The target is a DNA-binding MarR family transcriptional regulator from an unclassified Curtobacterium.

Target sequence: MAEDGERVPGGVLLLASVNRLRVAETMLQNRARGRMGLKANDFQTVQFLAAREAADAPARAADLAETLGVSSAAATMTIDRLVGRGFAVREPDPDDRRSRIVRLTTAGQHSLTGAYEDLPAAVQELLDAVPAEEAERIAALATAVQEVVDRTATNSSTPTE

Starting minibinder sequence: SEIEEFFKTLTDEELRERIKSYINLIVMIAMVFPKEKKEVKKIKKELGKEIEIMQKILRERKQ

All structures and binding effects described here are computed, and none has been measured.

## Candidate 1

With Arg18 to Tyr and Val32 to Met, the binder's predicted hold on the target is essentially unchanged. Tyr18 replaces a salt bridge to target Asp150 with a hydrogen bond. Met32 keeps valine's contact with target Val123 but lets go of Pro120 and Gln124, so the longer side chain covers less of this patch. Neither mutation is kept.

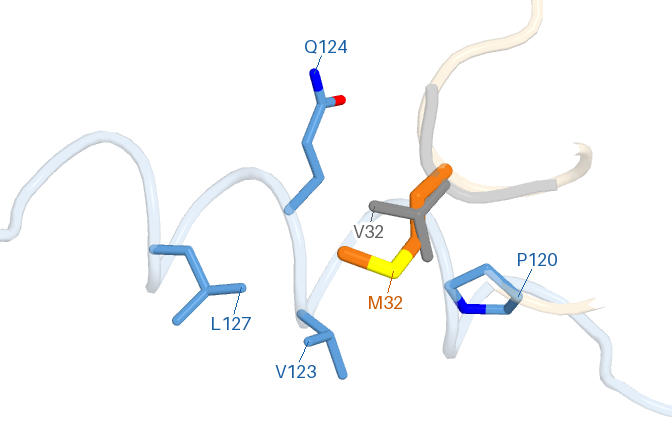
Binder Val32 to Met beside target Pro120, Val123 and Gln124, with the old side chain in gray, the new one in orange and target residues in blue. These views use one predicted model apiece and draw its polar contacts as dashes; the text goes by what most predictions agree on, which may be fewer bonds.

## Candidate 2

The binder is altered by Lys20 to Arg and Val27 to Thr, and its modelled grip loosens. Lys20 lies against target Gln44 and Thr67, which arginine only grazes. Val27 sits on target Gln47, Ala50 and Ala51, a fit that threonine largely loses. A hydroxyl probably suits those alanine methyl groups poorly, though either mutation could be responsible. Both are dropped.

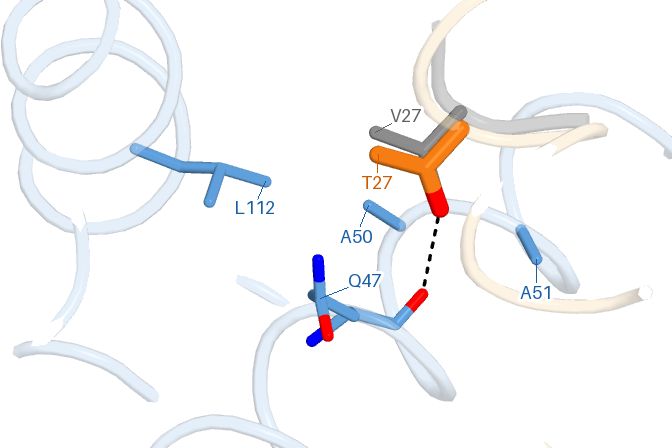
Binder Val27 to Thr near target Gln47, Ala50 and Ala51.

## Candidate 3

Ile23 to Thr and Asn24 to Leu, applied to the second helix, yield a binder predicted to be tighter. Thr23 touches the same target residues as isoleucine: Gln47, Phe48 and Ala51. Leu24 settles against target Gln29 and Gln47, which asparagine hardly reaches. The added packing may help, as may a smaller, more polar residue at 23, but the pair cannot be separated here. This becomes the parent sequence.

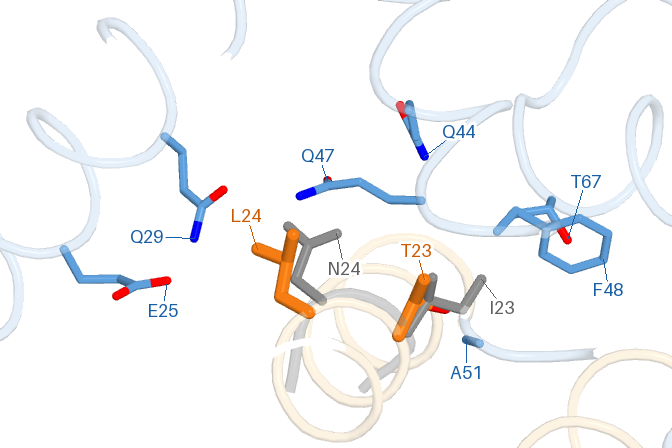
Binder Ile23 to Thr and Asn24 to Leu among target Gln29, Gln47, Phe48 and Ala51.

## Candidate 4

For Lys20 to Leu with Ala30 to Asp, the predicted call is no real change in binding. Leu20 keeps lysine's contact with target Gln44 and adds Thr67, while Asp30 meets target Ala54 more fully than alanine does. Meanwhile, binder Leu24 slips off target Gln47, so gains and losses may cancel. The parent sequence stays.

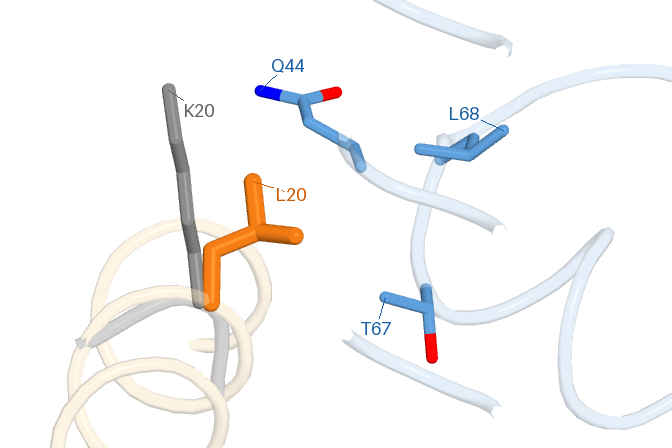
Binder Lys20 to Leu beside target Gln44, Thr67 and Leu68.

## Candidate 5

With Leu24 to Asn and Gly48 to Asn, the computed hold on the target tightens. Restoring Asn24 gives up close packing with target Gln29 and Gln47, so that packing is evidently dispensable here. In the binder's third helix, Asn48 rests on target Ala55, which glycine scarcely touches. Replacing glycine could both fill a gap and steady the helix, although the reversion may also contribute. Both mutations enter the parent sequence, alongside Thr23.

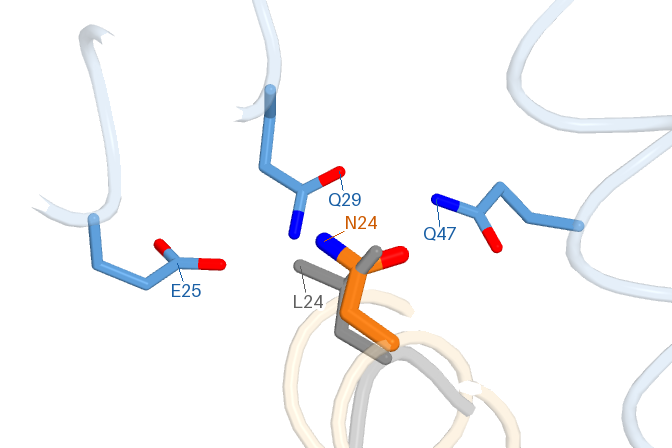
Binder Leu24 to Asn near target Glu25, Gln29 and Gln47.

## Candidate 6

The binder takes on Arg16 to Thr and Arg59 to Lys, and its predicted grip stays about as it was. Arg16 hydrogen bonds to the backbone of target Glu66 and lies along Thr67 and Gly69, all of which threonine only skims. Lys59 retains the salt bridge to target Asp63 but loses the one to Glu66. New hydrogen bonds, from binder Asn24 to target Gln44 and from binder Lys44 to the target's Ala54 backbone, may compensate. Neither mutation carries forward.

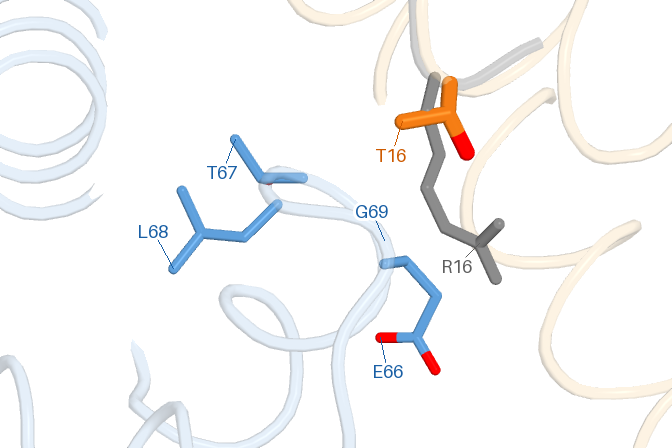
Binder Arg16 to Thr alongside target Glu66, Thr67, Leu68 and Gly69.

## Candidate 7

Glu52 to Lys and Arg59 to Phe, applied to the third helix, yield a looser binder in the prediction. Glu52 forms a salt bridge with target Arg52, whereas lysine puts a positive charge beside it. Phe59 gives up arginine's salt bridges to target Asp63 and Glu66 and offers little packing in return. Lost charge pairing is the likely cause, with each position's share unknown. The parent sequence is retained.

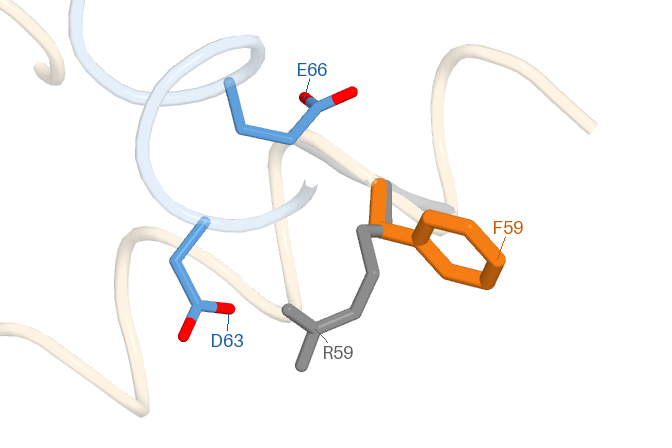
Binder Arg59 to Phe opposite target Asp63 and Glu66.

## Candidate 8

Next come Glu52 to Asp and Gln55 to Leu, and the predicted call is enhanced binding. The shorter Asp52 preserves the salt bridge to target Arg52. Leu55 trades glutamine's hydrogen bonds with target Arg52, Thr67 and the Asp63 backbone for packing against Asp63 and Glu66, presumably on their nonpolar portions.

Other contacts shift too. Binder Asn48 now leans on target Arg52, binder Lys44 bonds to the target's Ala54 backbone, and binder Arg16 gains a salt bridge to target Glu66 as binder Arg59 loses its own. The benefit may come from this broader resettling. Both mutations join the parent sequence.

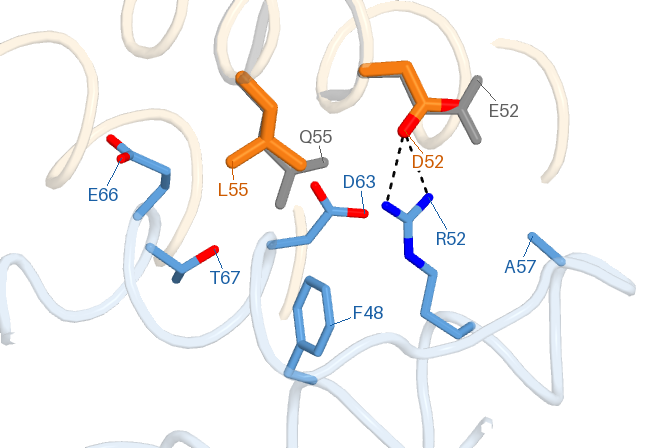
Binder Gln55 to Leu and Glu52 to Asp with target Arg52, Asp63, Glu66 and Thr67.

## Candidate 9

With Lys20 to Leu and Lys62 to Glu, the expected hold on the target is about the same. Leu20 covers target Gln44 and Thr67 as lysine does, suggesting that the hydrocarbon matters more here than the charge. Glu62 turns a salt bridge with target Glu66 into a like-charge pairing, perhaps tolerated because it sits near the binder's end and can move. The parent sequence stands.

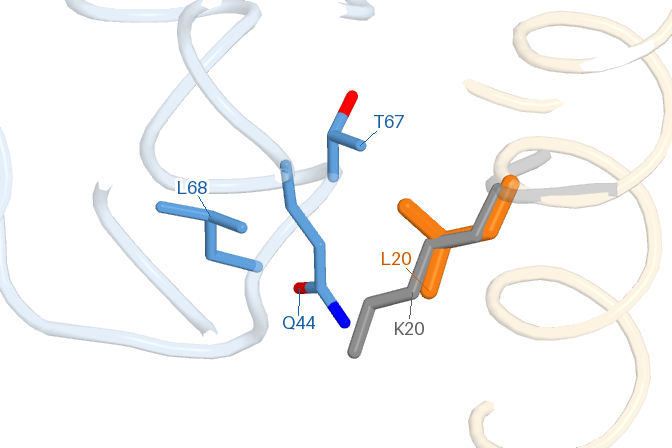
Binder Lys20 to Leu with target Gln44, Thr67 and Leu68.

## Candidate 10

The binder is changed by Val32 to Asn and Phe33 to Ile, which loosens its computed grip. At the end of the second helix, Val32 spans target Pro120, Val123 and Gln124, while asparagine keeps only Pro120. In the following loop, Ile33 loses phenylalanine's contact with target Leu127. Poorer coverage of this largely hydrophobic patch plausibly explains the result, though binder Lys41 also loses its salt bridge to target Asp56. Both mutations are discarded.

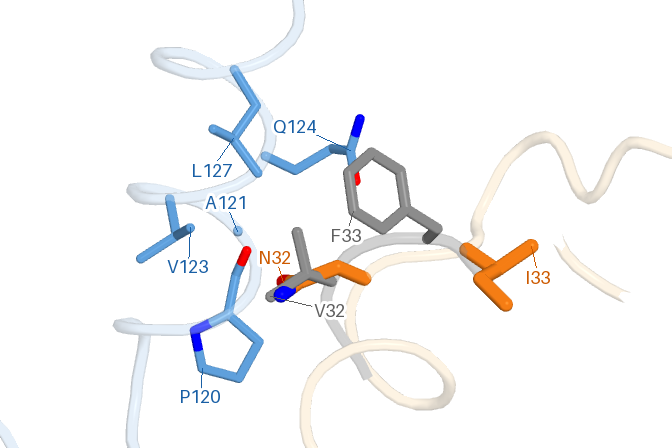
Binder Val32 to Asn and Phe33 to Ile near target Pro120, Val123, Gln124 and Leu127.

## Candidate 11

Lys44 to Val and Lys62 to Tyr yield a binder predicted to be on a par with the parent sequence. Val44 cannot make lysine's hydrogen bond to the backbone of target Ala54, but it nestles against Ala54 and Ala55. Tyr62 loses the salt bridge to target Glu66 and finds no lasting partner, again suggesting that this bridge contributes little. Neither is adopted.

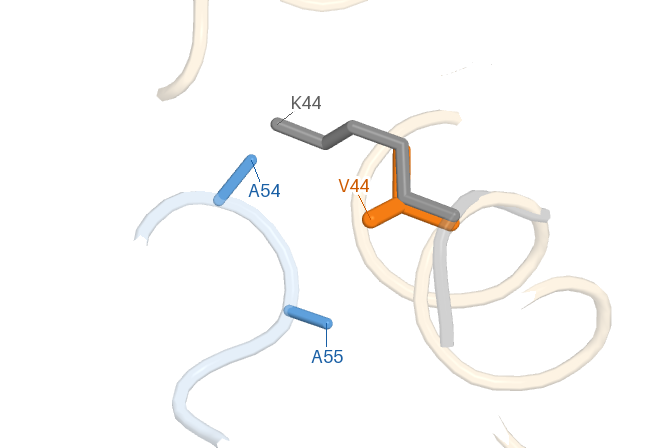
Binder Lys44 to Val beside target Ala54 and Ala55.

## Candidate 12

For Ile26 to Arg with Val27 to Gly, the predicted call is sharply reduced binding. Arg26 keeps isoleucine's contact with target Ala51 and adds a hydrogen bond to its backbone. Gly27, however, loses all of valine's packing with target Gln47, Ala50 and Ala51. Binder Thr23 also comes off Ala51, and binder Lys41 and Lys44 lose polar contacts. Glycine probably leaves a cavity and weakens the helix, and a charge at 26 may add to the cost. The parent sequence is unchanged.

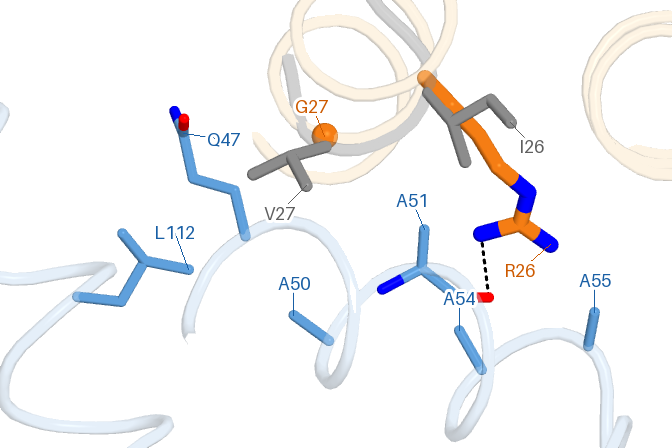
Binder Ile26 to Arg and Val27 to Gly facing target Gln47, Ala50, Ala51 and Ala54.

## Candidate 13

With Arg18 to Lys and Leu58 to Phe, the modelled hold hardly moves. Lys18 loses arginine's salt bridge to target Asp150, while Phe58 lies against target Glu66, which leucine only brushes. The bridges from binder Arg16 and Lys41 also disappear, so either the new contacts compensate or these charge pairs are worth little. Neither mutation is kept.

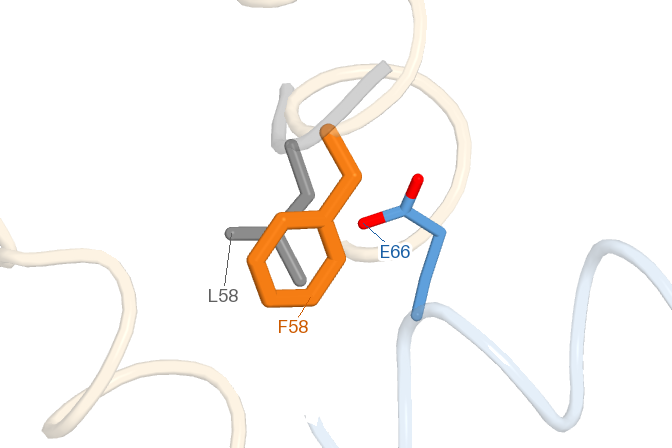
Binder Leu58 to Phe next to target Glu66.

## Candidate 14

The binder is altered by Phe6 to Tyr and Asn48 to Ala, leaving its predicted grip much as it was. Tyr6 keeps the ring contact with target Asp150 and adds a hydrogen bond. Ala48 loses asparagine's hydrogen bond to target Arg52 and most of its packing with Arg52 and Ala55. The effects may offset each other, or position 48 may mainly need a better helix former than glycine. The parent sequence stays.

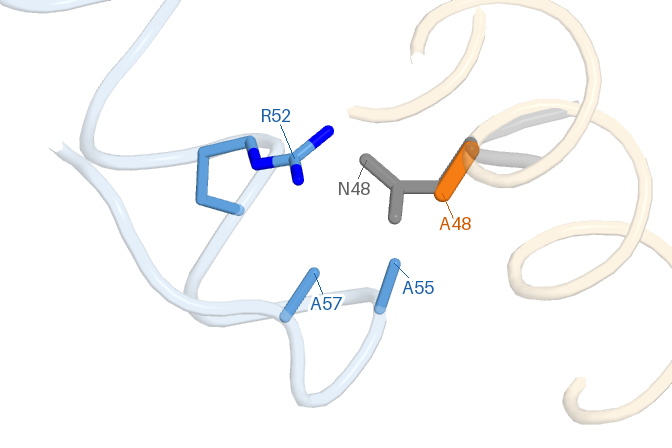
Binder Asn48 to Ala near target Arg52, Ala55 and Ala57.

## Candidate 15

Asn24 to Thr and Ile26 to Phe yield a binder expected to hold more loosely. Position 24 stays against target Gln29 but switches its hydrogen bond from Gln44 to Gln47. Phe26 extends beyond target Ala51 to Ala54 and Ala55, yet binder Thr23 loses target Ala51 and binder Val27 loses target Ala50. The bulky ring may prop its neighbours away from the surface, although Thr24 could share the blame. Both are dropped.

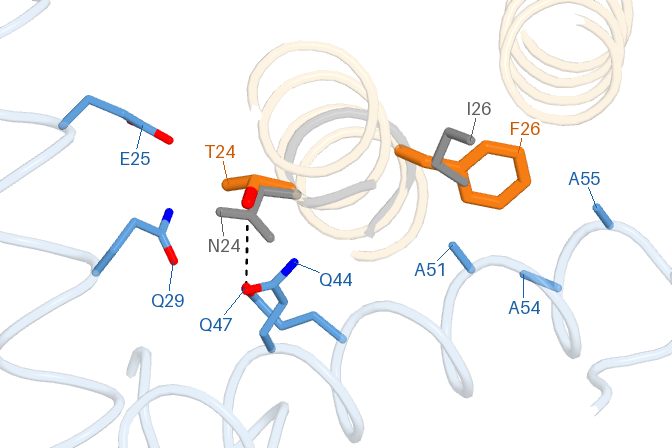
Binder Asn24 to Thr and Ile26 to Phe among target Gln29, Gln44, Gln47, Ala51, Ala54 and Ala55.

## Candidate 16

Taking Val32 to Thr with Leu58 to Ile, the predicted call is no appreciable effect on binding. Thr32 lets go of target Pro120 but keeps Val123 and Gln124, perhaps because it shares valine's branched shape. Ile58, like leucine, makes only glancing contact with target Glu66. The parent sequence is retained.

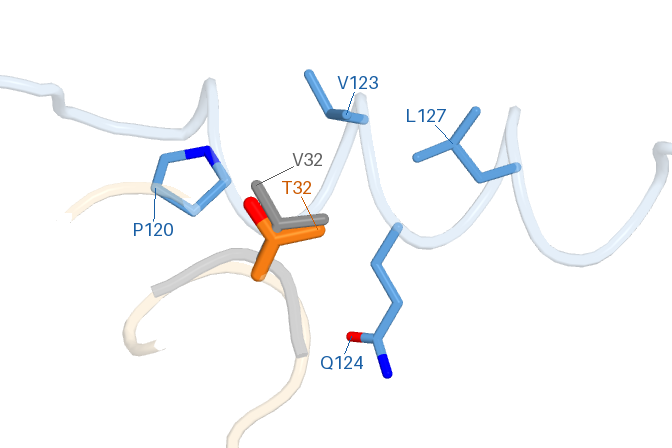
Binder Val32 to Thr beside target Pro120, Val123 and Gln124.

## Candidate 17

With Lys20 to Asn and Thr23 to Met, the computed hold is roughly unchanged. The shorter Asn20 loses target Thr67 and hardly reaches Gln44. Met23 keeps target Phe48 and Ala51 and exchanges Gln47 for Thr67, possibly covering what position 20 vacates. Neither mutation carries forward.

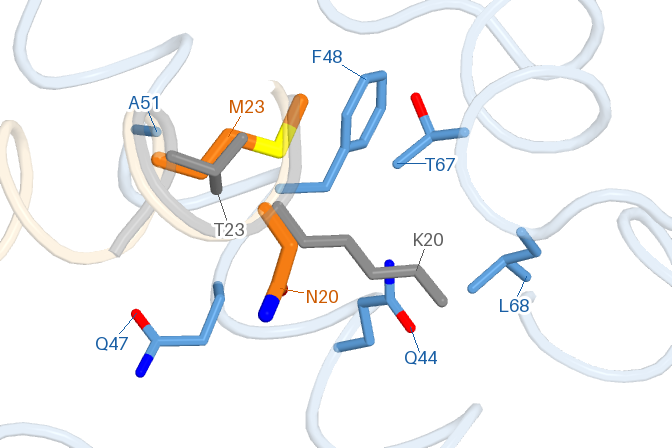
Binder Thr23 to Met and Lys20 to Asn with target Gln44, Gln47, Phe48, Ala51 and Thr67.

## The resulting binder and what the target favors

The best design overall is candidate 8, which differs from the start by Ile23 to Thr, Gly48 to Asn, Glu52 to Asp and Gln55 to Leu. It is predicted to bind far better than the starting binder, and its interface is modelled with confidence.

Final sequence: SEIEEFFKTLTDEELRERIKSYTNLIVMIAMVFPKEKKEVKKIKKELNKEIDIMLKILRERKQ

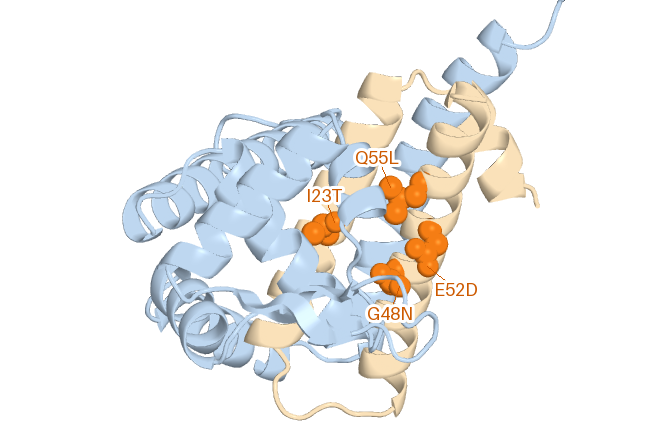
The whole final complex, with the target in pale blue, the binder in pale orange and the side chains that differ from the start as orange spheres.

The predictions favor a second helix that lies close against target Gln47, Phe48, Ala50 and Ala51, with threonine at binder position 23 and branched aliphatic residues at 26 and 27. Further along, binder Met28, Met31, Val32 and Phe33 cover the target patch formed by Tyr116, Pro120, Val123 and Leu127, although the methionines are never varied.

On the third helix, the favored arrangement is a small residue other than glycine at 48, an acid at 52 facing target Arg52, leucine at 55, and a positive residue at 59 facing target Asp63. Binder positions 16, 18, 20, 44, 58 and 62 appear more forgiving.

Because the mutations come in pairs, these individual preferences remain inferences. The predictions argue against shrinking Val27 or making it polar, putting a bulky residue at 26, uncovering the hydrophobic patch beneath 32 and 33, and breaking the charge pairs at 52 and 59 together.